Client: What surface does the binder cover? The target is a phosphotyrosine protein phosphatase I domain-containing protein from the DPANN group.

Target sequence: MNKIKNILFVCKHNVFRSRIAEIFFNKFNKNENYIARSAGLIPGKNLVNSQVEVAKKLGLDLNGKPQPITLDLLRNTDLMVVVADDVPPKIFDNKKYGRTEYVWKITDDKTGSPEEIYNIIKKIEKKIKSFVESLK

Starting minibinder, 64 residues: EESIFLKLLKKGYTKKLLKEFKKLGKEYDKFVDENPDVDSDERQEEVFEKLAERLYKKLEKENQ

The two are predicted to dock like this:
């Protein structure tokens, strides 16, 4: 009986980057020993219309509720993946608490342009595909 | 030594803490947006930790 390992995808607000990562993980992952959640350092921010439209075009539903990083989430996390260039990972003390840490420096969209949003989503998709393949 | 972020989380998510933490988050976002040199993990950590320590001390005084 293998213990289920918990992955936590983290970005600043948990509306775009970490949410996209969680959705792609659930889509591509076939390793039943892992489950994923996502959270934000400062949860909640309005999505820009173009974020919603580009994601929908790619089959991604961004209507979930953002959640904060809580003690319960941290205590239950085995792997933390920071999907952001604006969240300082050291504040989580992952090494001290035995969490494996990954940091993907993904910039949030700045212009709201569909092309920029599309490129960010595709970067995250590529990272997730590699990440899933690396799981034992 | 436990980070100040974790110390704040141990106070629990009361309605008051959530409100104060959202204010901290807006201040952090504004600082990072207005200071493009805050682009390294170390610099971002310094800014966040100072704001979090200020909030932690404020909450400690109010609980006395």
């Amino acid at each position: 009986m293998n213990k289920i390992k918990n992955i936590l995808f983290v970005c600043k607000h948990n509306v775009f980057r970490s949410r996209i990562a969680e959705i792609f993980f659930n889509k591509f992952n076939k390793n039943e020993n892992y489950i994923a959640r996502s959270a934000g350092l400062i949860p909640g921010k309005n999505l820009v219309n173009s974020q919603v439209e580009v994601a929908k075009k790619l089959g991604l539903d961004l209507n979930g509720k953002p959640q904060p990083i809580t003690l319960d989430l941290l205590r239950n996390t085995d792997l933390m993946v920071v999907v952001a260039d604006d969240v300082p990972p050291k504040i989580f003390d992952n090494k001290k608490y035995g969490r494996t840490e990954y940091v993907w420096k993904i910039t949030d969209d700045k212009t709201g342009s569909p092309e920029e949003i599309y490129n960010i989503i595709k970067k995250i998709e590529k990272k997730i595909k590699s990440f899933v393949e690396s799981l034992k | 030594e436990e980070s100040i972020f974790l110390k704040l989380l141990k106070k629990g998510y009361t309605k008051k803490l959530l409100k104060e933490f959202k204010k901290l988050g807006k201040e952090y976002d504004k600082f990072v947006d207005e200071n493009p040199d805050v682009d390294s993990d170390e610099r971002q950590e310094e800014v966040f930790e100072k704001l979090a320590e200020r909030l932690y001390k404020k909450l400690e005084k109010e609980n006395q």

Consultant: It covers a nonpolar patch formed by the target's Leu41, Ile69, Leu71, Ile91 and Phe92, and reaches loops carrying Lys12, Asp85, Asp86 and Pro88. All structures and outcomes here are computed predictions, with no binding measurements behind them.

Client: The binder's Asp39 has no steady contact, and its Glu45 rests on target Lys90. Would the D39L, E45Y variant be a stronger or a weaker candidate?

Consultant: Stronger, the predictions suggest, so it becomes the template, the best design so far and the base for further mutations. Tyr45 packs on target Lys90 and Ile91, Leu39 grazes Asp85, and binder Tyr28 gains contact with Ile42. The ring probably buries more nonpolar surface, though either mutation could contribute.

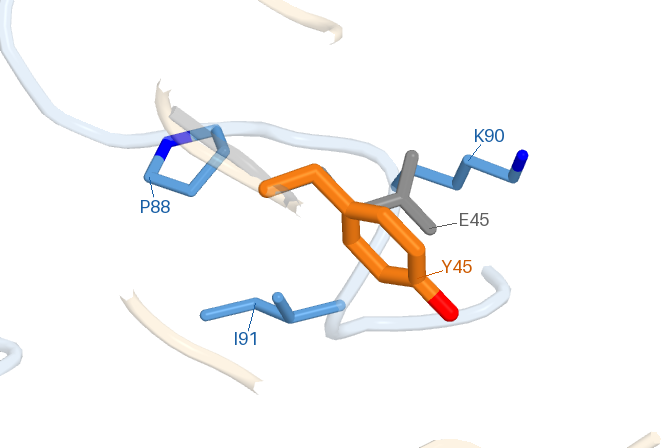
E45Y near target Pro88, Lys90 and Ile91, with the old side chain gray, the new one orange and target residues blue. The close-ups each come from a single predicted structure, whose polar contacts are dashed; the discussion ignores those that don't recur across predictions.

Client: Binder Phe5 packs on target Leu41, Ile69, Ile91 and Phe92. Binder Tyr28 touches Lys12 and Ile42 and hydrogen-bonds to the Asp86 backbone. If we make F5K and Y28F, do we lose affinity?

Consultant: Yes, predicted affinity falls sharply, and no reliable bound structure emerges. Lysine would bring charge into the nonpolar patch, while phenylalanine lacks tyrosine's hydrogen-bonding hydroxyl. Either could be responsible.

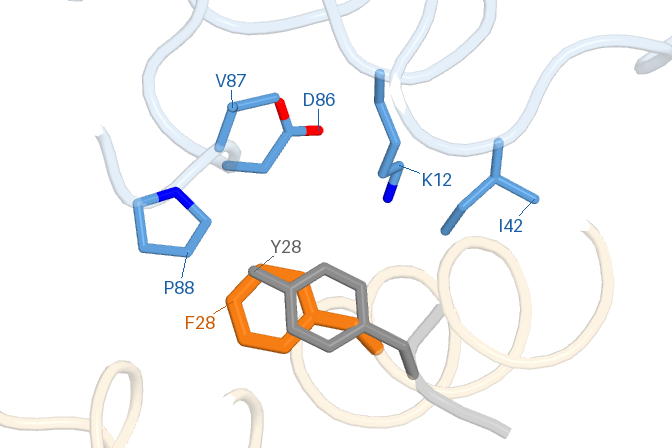
Y28F overlaid on the template's pose, near target Lys12, Ile42 and Asp86.

Client: Binder Glu1 only brushes target Asp93, while Phe5 sits in that patch. Does the E1M, F5D variant hold on more tightly?

Consultant: Seemingly not; its modelled grip loosens greatly, and its placement is uncertain. I suspect Asp5, since burying a carboxylate among nonpolar side chains costs it its water without supplying a partner.

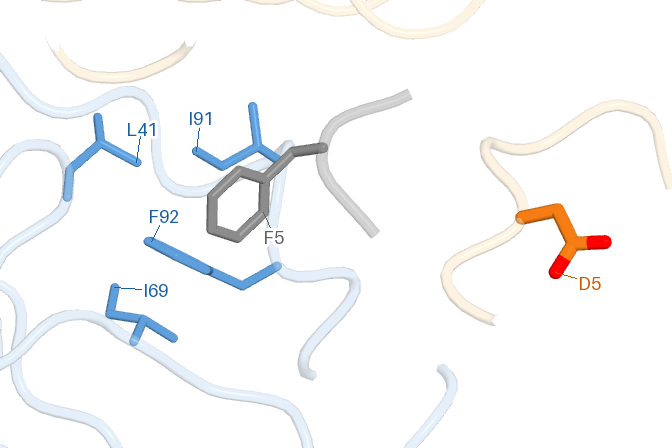
F5D overlaid on the template's pose, among target Leu41, Ile69, Ile91 and Phe92.

Client: Binder Glu42 forms a salt bridge with target Lys90, and binder Phe48 packs on Leu41 and Ile91. Would E42R with F48Y tighten or loosen the grip?

Consultant: Neither, by the prediction. Tyr48 keeps the same packing partners, presumably because the ring survives. Arg42 finds no steady partner, so the salt bridge looks dispensable. Elsewhere, binder Leu18 gains target Pro43, while Tyr13 and Tyr28 lose some contacts.

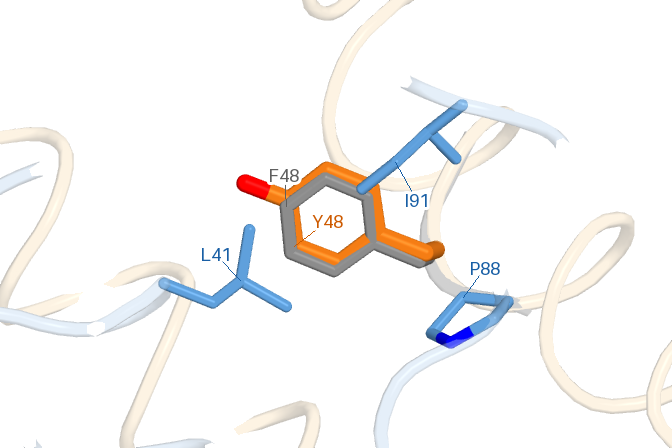
F48Y beside target Leu41, Pro88 and Ile91.

Client: Binder Ser3 touches target Ile91 and hydrogen-bonds to its backbone. Binder Tyr13 lies on Pro68 and Thr70 and bonds to the Ile69 backbone. If the binder carried S3T and Y13K, would binding get stronger?

Consultant: No, it is predicted to weaken greatly, with no dependable docking. Threonine keeps a hydroxyl, so lysine is the likelier cause; its positive charge may suit this edge poorly.

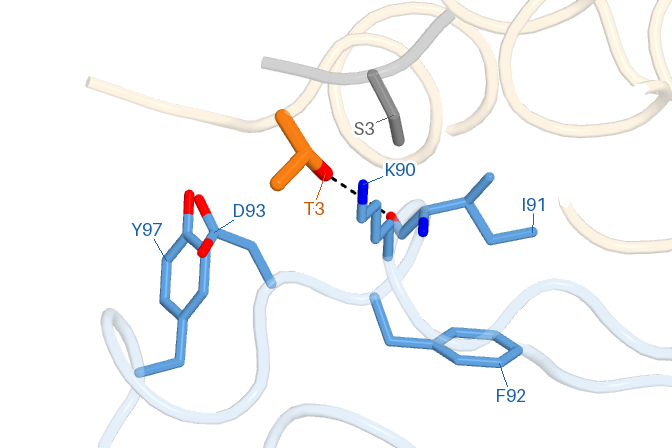
S3T near target Lys90, Ile91 and Phe92.

Client: Binder Leu9 packs on target Leu71, and binder Phe21 just reaches Leu41. Is the L9F, F21L variant a stronger or a weaker candidate?

Consultant: Much weaker, it seems from the modelling. Phe9 contacts target Ile69 instead, and Leu21 skims Ile42. Although binder Tyr45 gains Pro88, Ser3 loses its hydrogen bond and Phe5 loses Ile69 and Phe92. The bulkier Phe9 may crowd Phe5, one helical turn away.

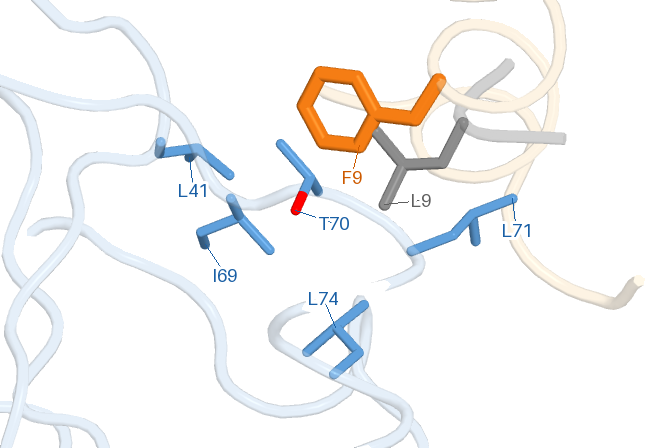
L9F near target Ile69, Thr70 and Leu71.

Client: Binder Gln44 hydrogen-bonds to the backbone of target Asp85 and packs on Asp86 and Pro88; Phe48 covers Leu41 and Ile91. Do we lose affinity with Q44P and F48I?

Consultant: Yes, computed affinity drops steeply. Pro44 retains only target Pro88, and Ile48 trades Leu41 for Pro88. Binder Asp29 also loses contacts with Lys12 and His13, and Phe5 with Ile69. Proline may distort the third helix, and isoleucine may be too short to replace the ring.

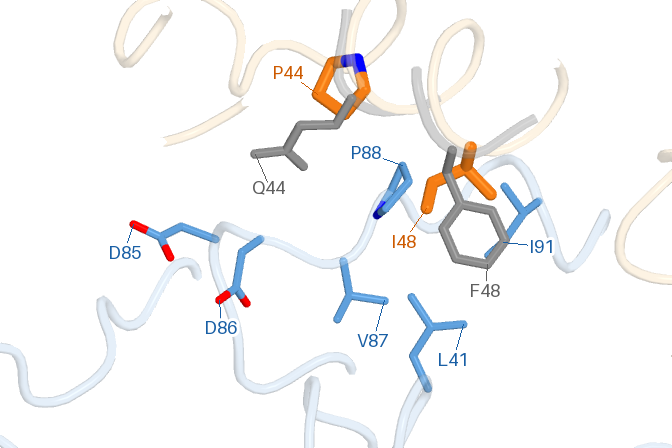
Q44P and F48I near target Leu41, Asp86, Pro88 and Ile91.

Client: Binder Glu49 leans on target Ile91, and Glu1 grazes Asp93. Does the E1M, E49R variant hold on more tightly?

Consultant: Seemingly not; its predicted grip stays similar. Met1 makes a backbone hydrogen bond to target Lys96, and Arg49 has no lasting contact. Binder Ser3 loses Ile91, but Leu6 gains Leu71 and Tyr97, and Asp41 gains Pro88. Since E1M is tolerated here, F5D probably explains the earlier loss.

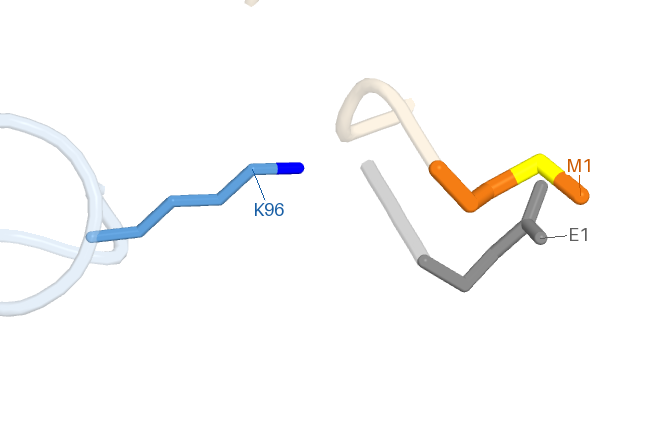
E1M beside target Lys96.

Client: Binder Tyr28 meets target Lys12, Ile42 and Asp86, and Phe48 meets Leu41 and Ile91. Would Y28L with F48N tighten or loosen the grip?

Consultant: Loosen it greatly, the model suggests, leaving no convincing complex. Leucine cannot make tyrosine's hydrogen bond, and asparagine is small and polar for a nonpolar site. Their effects cannot be separated.

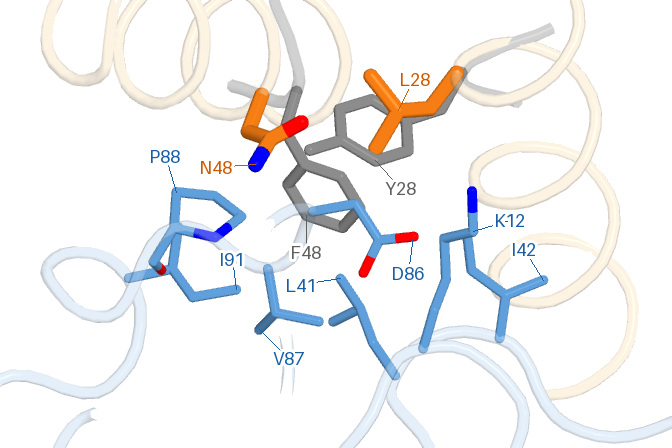
Y28L and F48N overlaid on the template's pose, near target Lys12, Leu41, Asp86 and Ile91.

Client: Binder Leu9 rests on target Leu71, and Gln44 on the loop containing Asp85, Asp86 and Pro88. With L9F and Q44F, would binding get stronger?

Consultant: No, it is expected to weaken drastically, and the binder finds no credible position. Both rings may be too bulky. L9F now appears in two poor designs, though never alone.

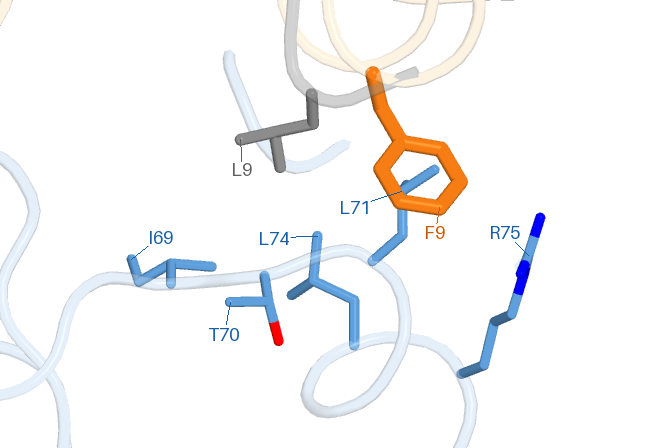
L9F overlaid on the template's pose, near target Ile69, Leu71 and Leu74.

Client: Binder Val32 lightly touches target Asp86, and Phe48 lies against Leu41 and Ile91. Is the V32I, F48R variant stronger or weaker?

Consultant: Far weaker in the prediction, with no trustworthy binding arrangement. Isoleucine adds just one carbon, so I suspect arginine, which puts charge against nonpolar residues.

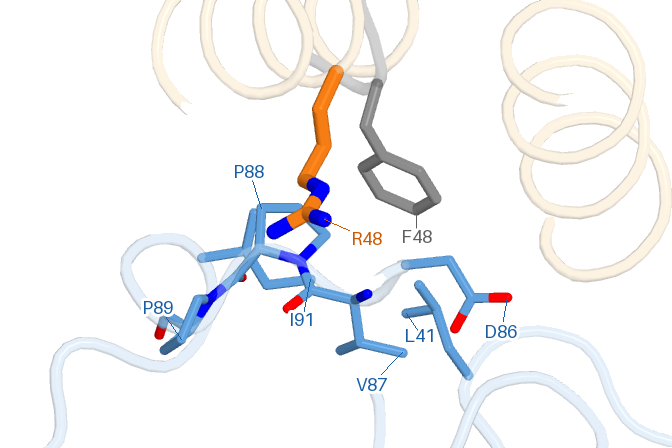
F48R overlaid on the template's pose, near target Leu41, Pro88 and Ile91.

Client: Binder Tyr45 packs on target Lys90 and Ile91, and Gln44 bonds to Asp85 while touching Asp86 and Pro88. If we make Q44R and Y45E, do we lose affinity?

Consultant: Yes, modelled affinity falls a long way. Arg44 keeps the bond to the target's Asp85 backbone but loses the packing, and Glu45 touches Pro88 and Lys90 without Ile91. Binder Tyr13 and Tyr28 also shed contacts. Nonpolar coverage seems to matter more here than charge pairing.

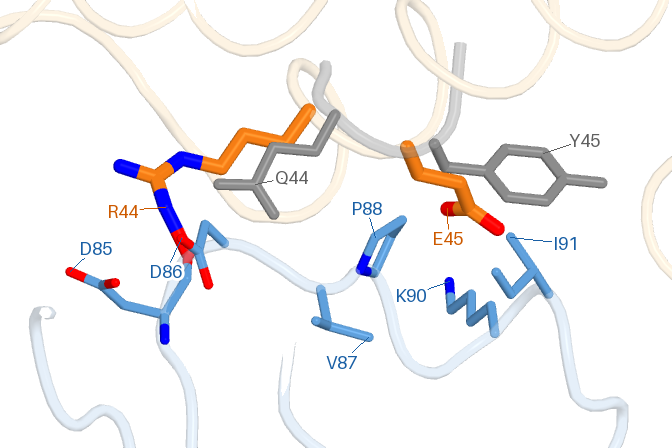
Q44R and Y45E near target Asp85, Pro88, Lys90 and Ile91.

Client: Binder Tyr13 contacts target Pro68, Ile69 and Thr70, while binder Asp33 hardly reaches Lys12. Does the Y13F, D33W variant hold on more tightly?

Consultant: Seemingly not; the computed grip is about the same. Phe13 only brushes target Ile69, and Trp33 packs on Lys110. Either the tyrosine's hydrogen bond matters little or the tryptophan compensates.

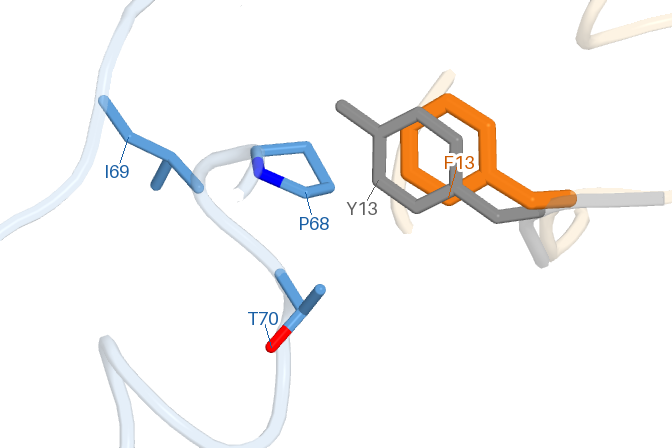
Y13F beside target Pro68, Ile69 and Thr70.

Client: Binder Leu6 skims target Leu74, Ile91, Phe92, Asp93 and Tyr97, and Tyr13 has the contacts just described. Would L6Y with Y13A tighten or loosen the grip?

Consultant: Likely neither, according to the model. Tyr6 packs on target Leu74, Phe92 and Tyr97 and hydrogen-bonds to Arg99 and the Phe92 backbone. Ala13 makes no steady contact, and binder Ser3 and Glu49 lose Ile91. Gains may offset losses, but a ring at position 13 appears optional.

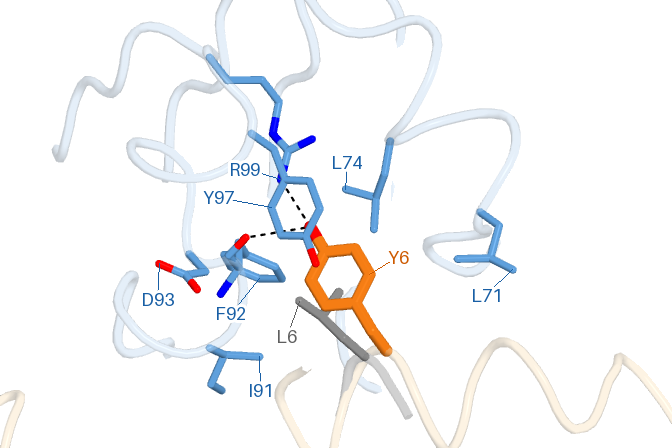
L6Y near target Leu74, Phe92, Tyr97 and Arg99.

Client: Binder Glu2 grazes target Tyr97, and Leu39 grazes Asp85. If the binder carried E2N and L39I, would binding get stronger?

Consultant: No, predicted binding stays about level. Asn2 hydrogen-bonds to target Lys96 and Tyr97, and Ile39 has no regular contact. Bonds from an exposed chain end probably add little, because water competes for them.

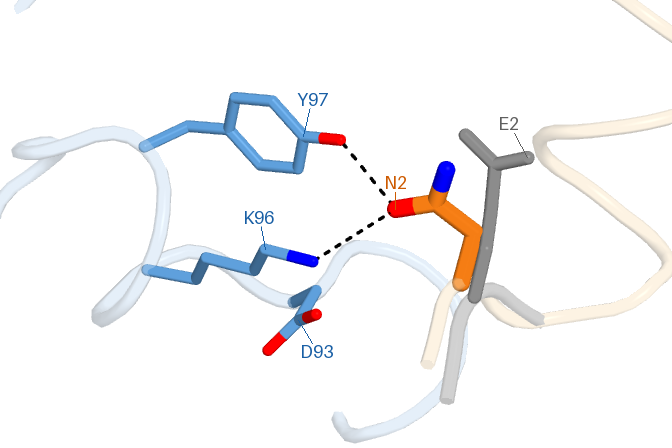
E2N near target Asp93, Lys96 and Tyr97.

Client: Binder Ser3 bonds to the target's Ile91 backbone. Gln44 bonds to the Asp85 backbone and packs on Asp86 and Pro88. Is the S3T, Q44L variant a stronger or a weaker candidate?

Consultant: Stronger, as modelled, and it becomes the template. Thr3 preserves serine's contacts. Leu44 gives up the hydrogen bond but keeps the packing, and binder Phe21 gains target Pro43. A medium-sized, helix-friendly nonpolar side chain may suit position 44, though the credit could be shared. This also points to Y13K as the cause of the earlier loss with S3T.

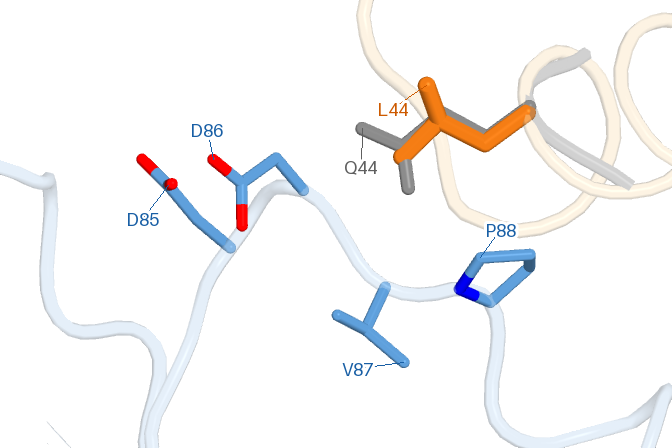
Q44L beside target Asp85, Asp86 and Pro88.

Client: Binder Phe21 now packs on target Pro43, and Val32 lightly touches Lys12 and Asp86. If we make F21Y and V32T, do we lose affinity?

Consultant: No, we gain predicted affinity, and this becomes the template. Tyr21 stays on target Pro43 and hydrogen-bonds to the Leu41 backbone. Thr32 bonds to Lys12 and packs on Asp86, while binder Lys10 loses Leu71. Each mutation supplies a hydroxyl with little change in shape, probably satisfying nearby polar groups without disturbing the fit.

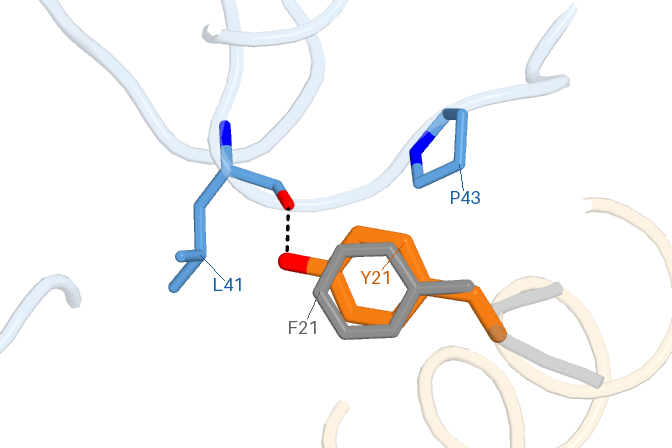
F21Y beside target Leu41 and Pro43.

Client: Binder Val38 and Glu62 have no steady target contact. Does the V38D, E62L variant hold on more tightly?

Consultant: Seemingly not; its expected grip is similar. Neither new residue engages the target, which probably explains this, although binder Lys22 loses contact with target Gly44.

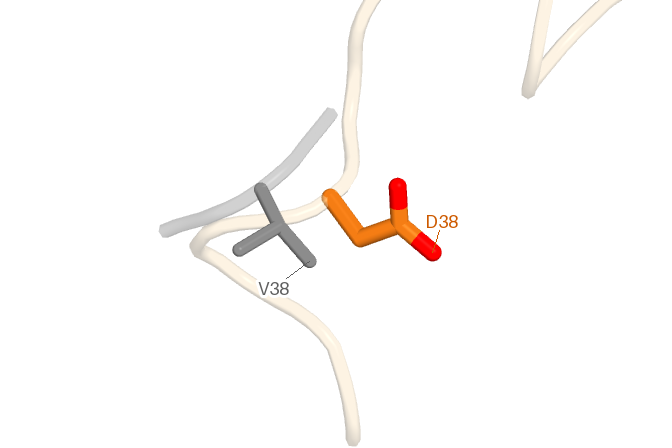
V38D, with no target residue close enough to be drawn.

Client: Which design is best overall?

Consultant: The template carrying S3T, F21Y, V32T, D39L, Q44L and E45Y. It is predicted to bind far better than the start, with a confidently modelled interface.

Final sequence: EETIFLKLLKKGYTKKLLKEYKKLGKEYDKFTDENPDVLSDERLYEVFEKLAERLYKKLEKENQ

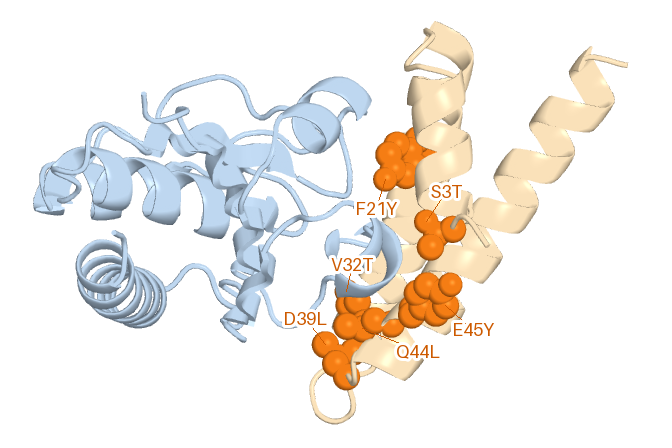
The final complex, with the target pale blue, the binder pale orange and side chains that differ from the start as orange spheres.

Client: What does this target want from a binder?

Consultant: The predictions favor a nonpolar center, with binder Phe5 on target Leu41, Ile69, Ile91 and Phe92, and phenylalanine or tyrosine at position 48 on Leu41 and Ile91. Beside these, they favor binder Leu44 on target Asp86 and Pro88, and Tyr45 on Lys90 and Ile91.

Around that center they favor hydroxyls with partners: binder Thr3, Tyr21 and Tyr28 bond to the target's backbone at Ile91, Leu41 and Asp86, respectively, and Thr32 bonds to Lys12. Binder Asp29 and Asp41 form salt bridges with target Lys12 and Lys105, though neither is mutated here.

Because the mutations come in pairs, individual blame remains an inference. Still, the predictions argue against charge at binder positions 5 and 48, smaller side chains at 48, phenylalanine at 9, lysine at 13, replacing Tyr28, and proline, phenylalanine or arginine at 44.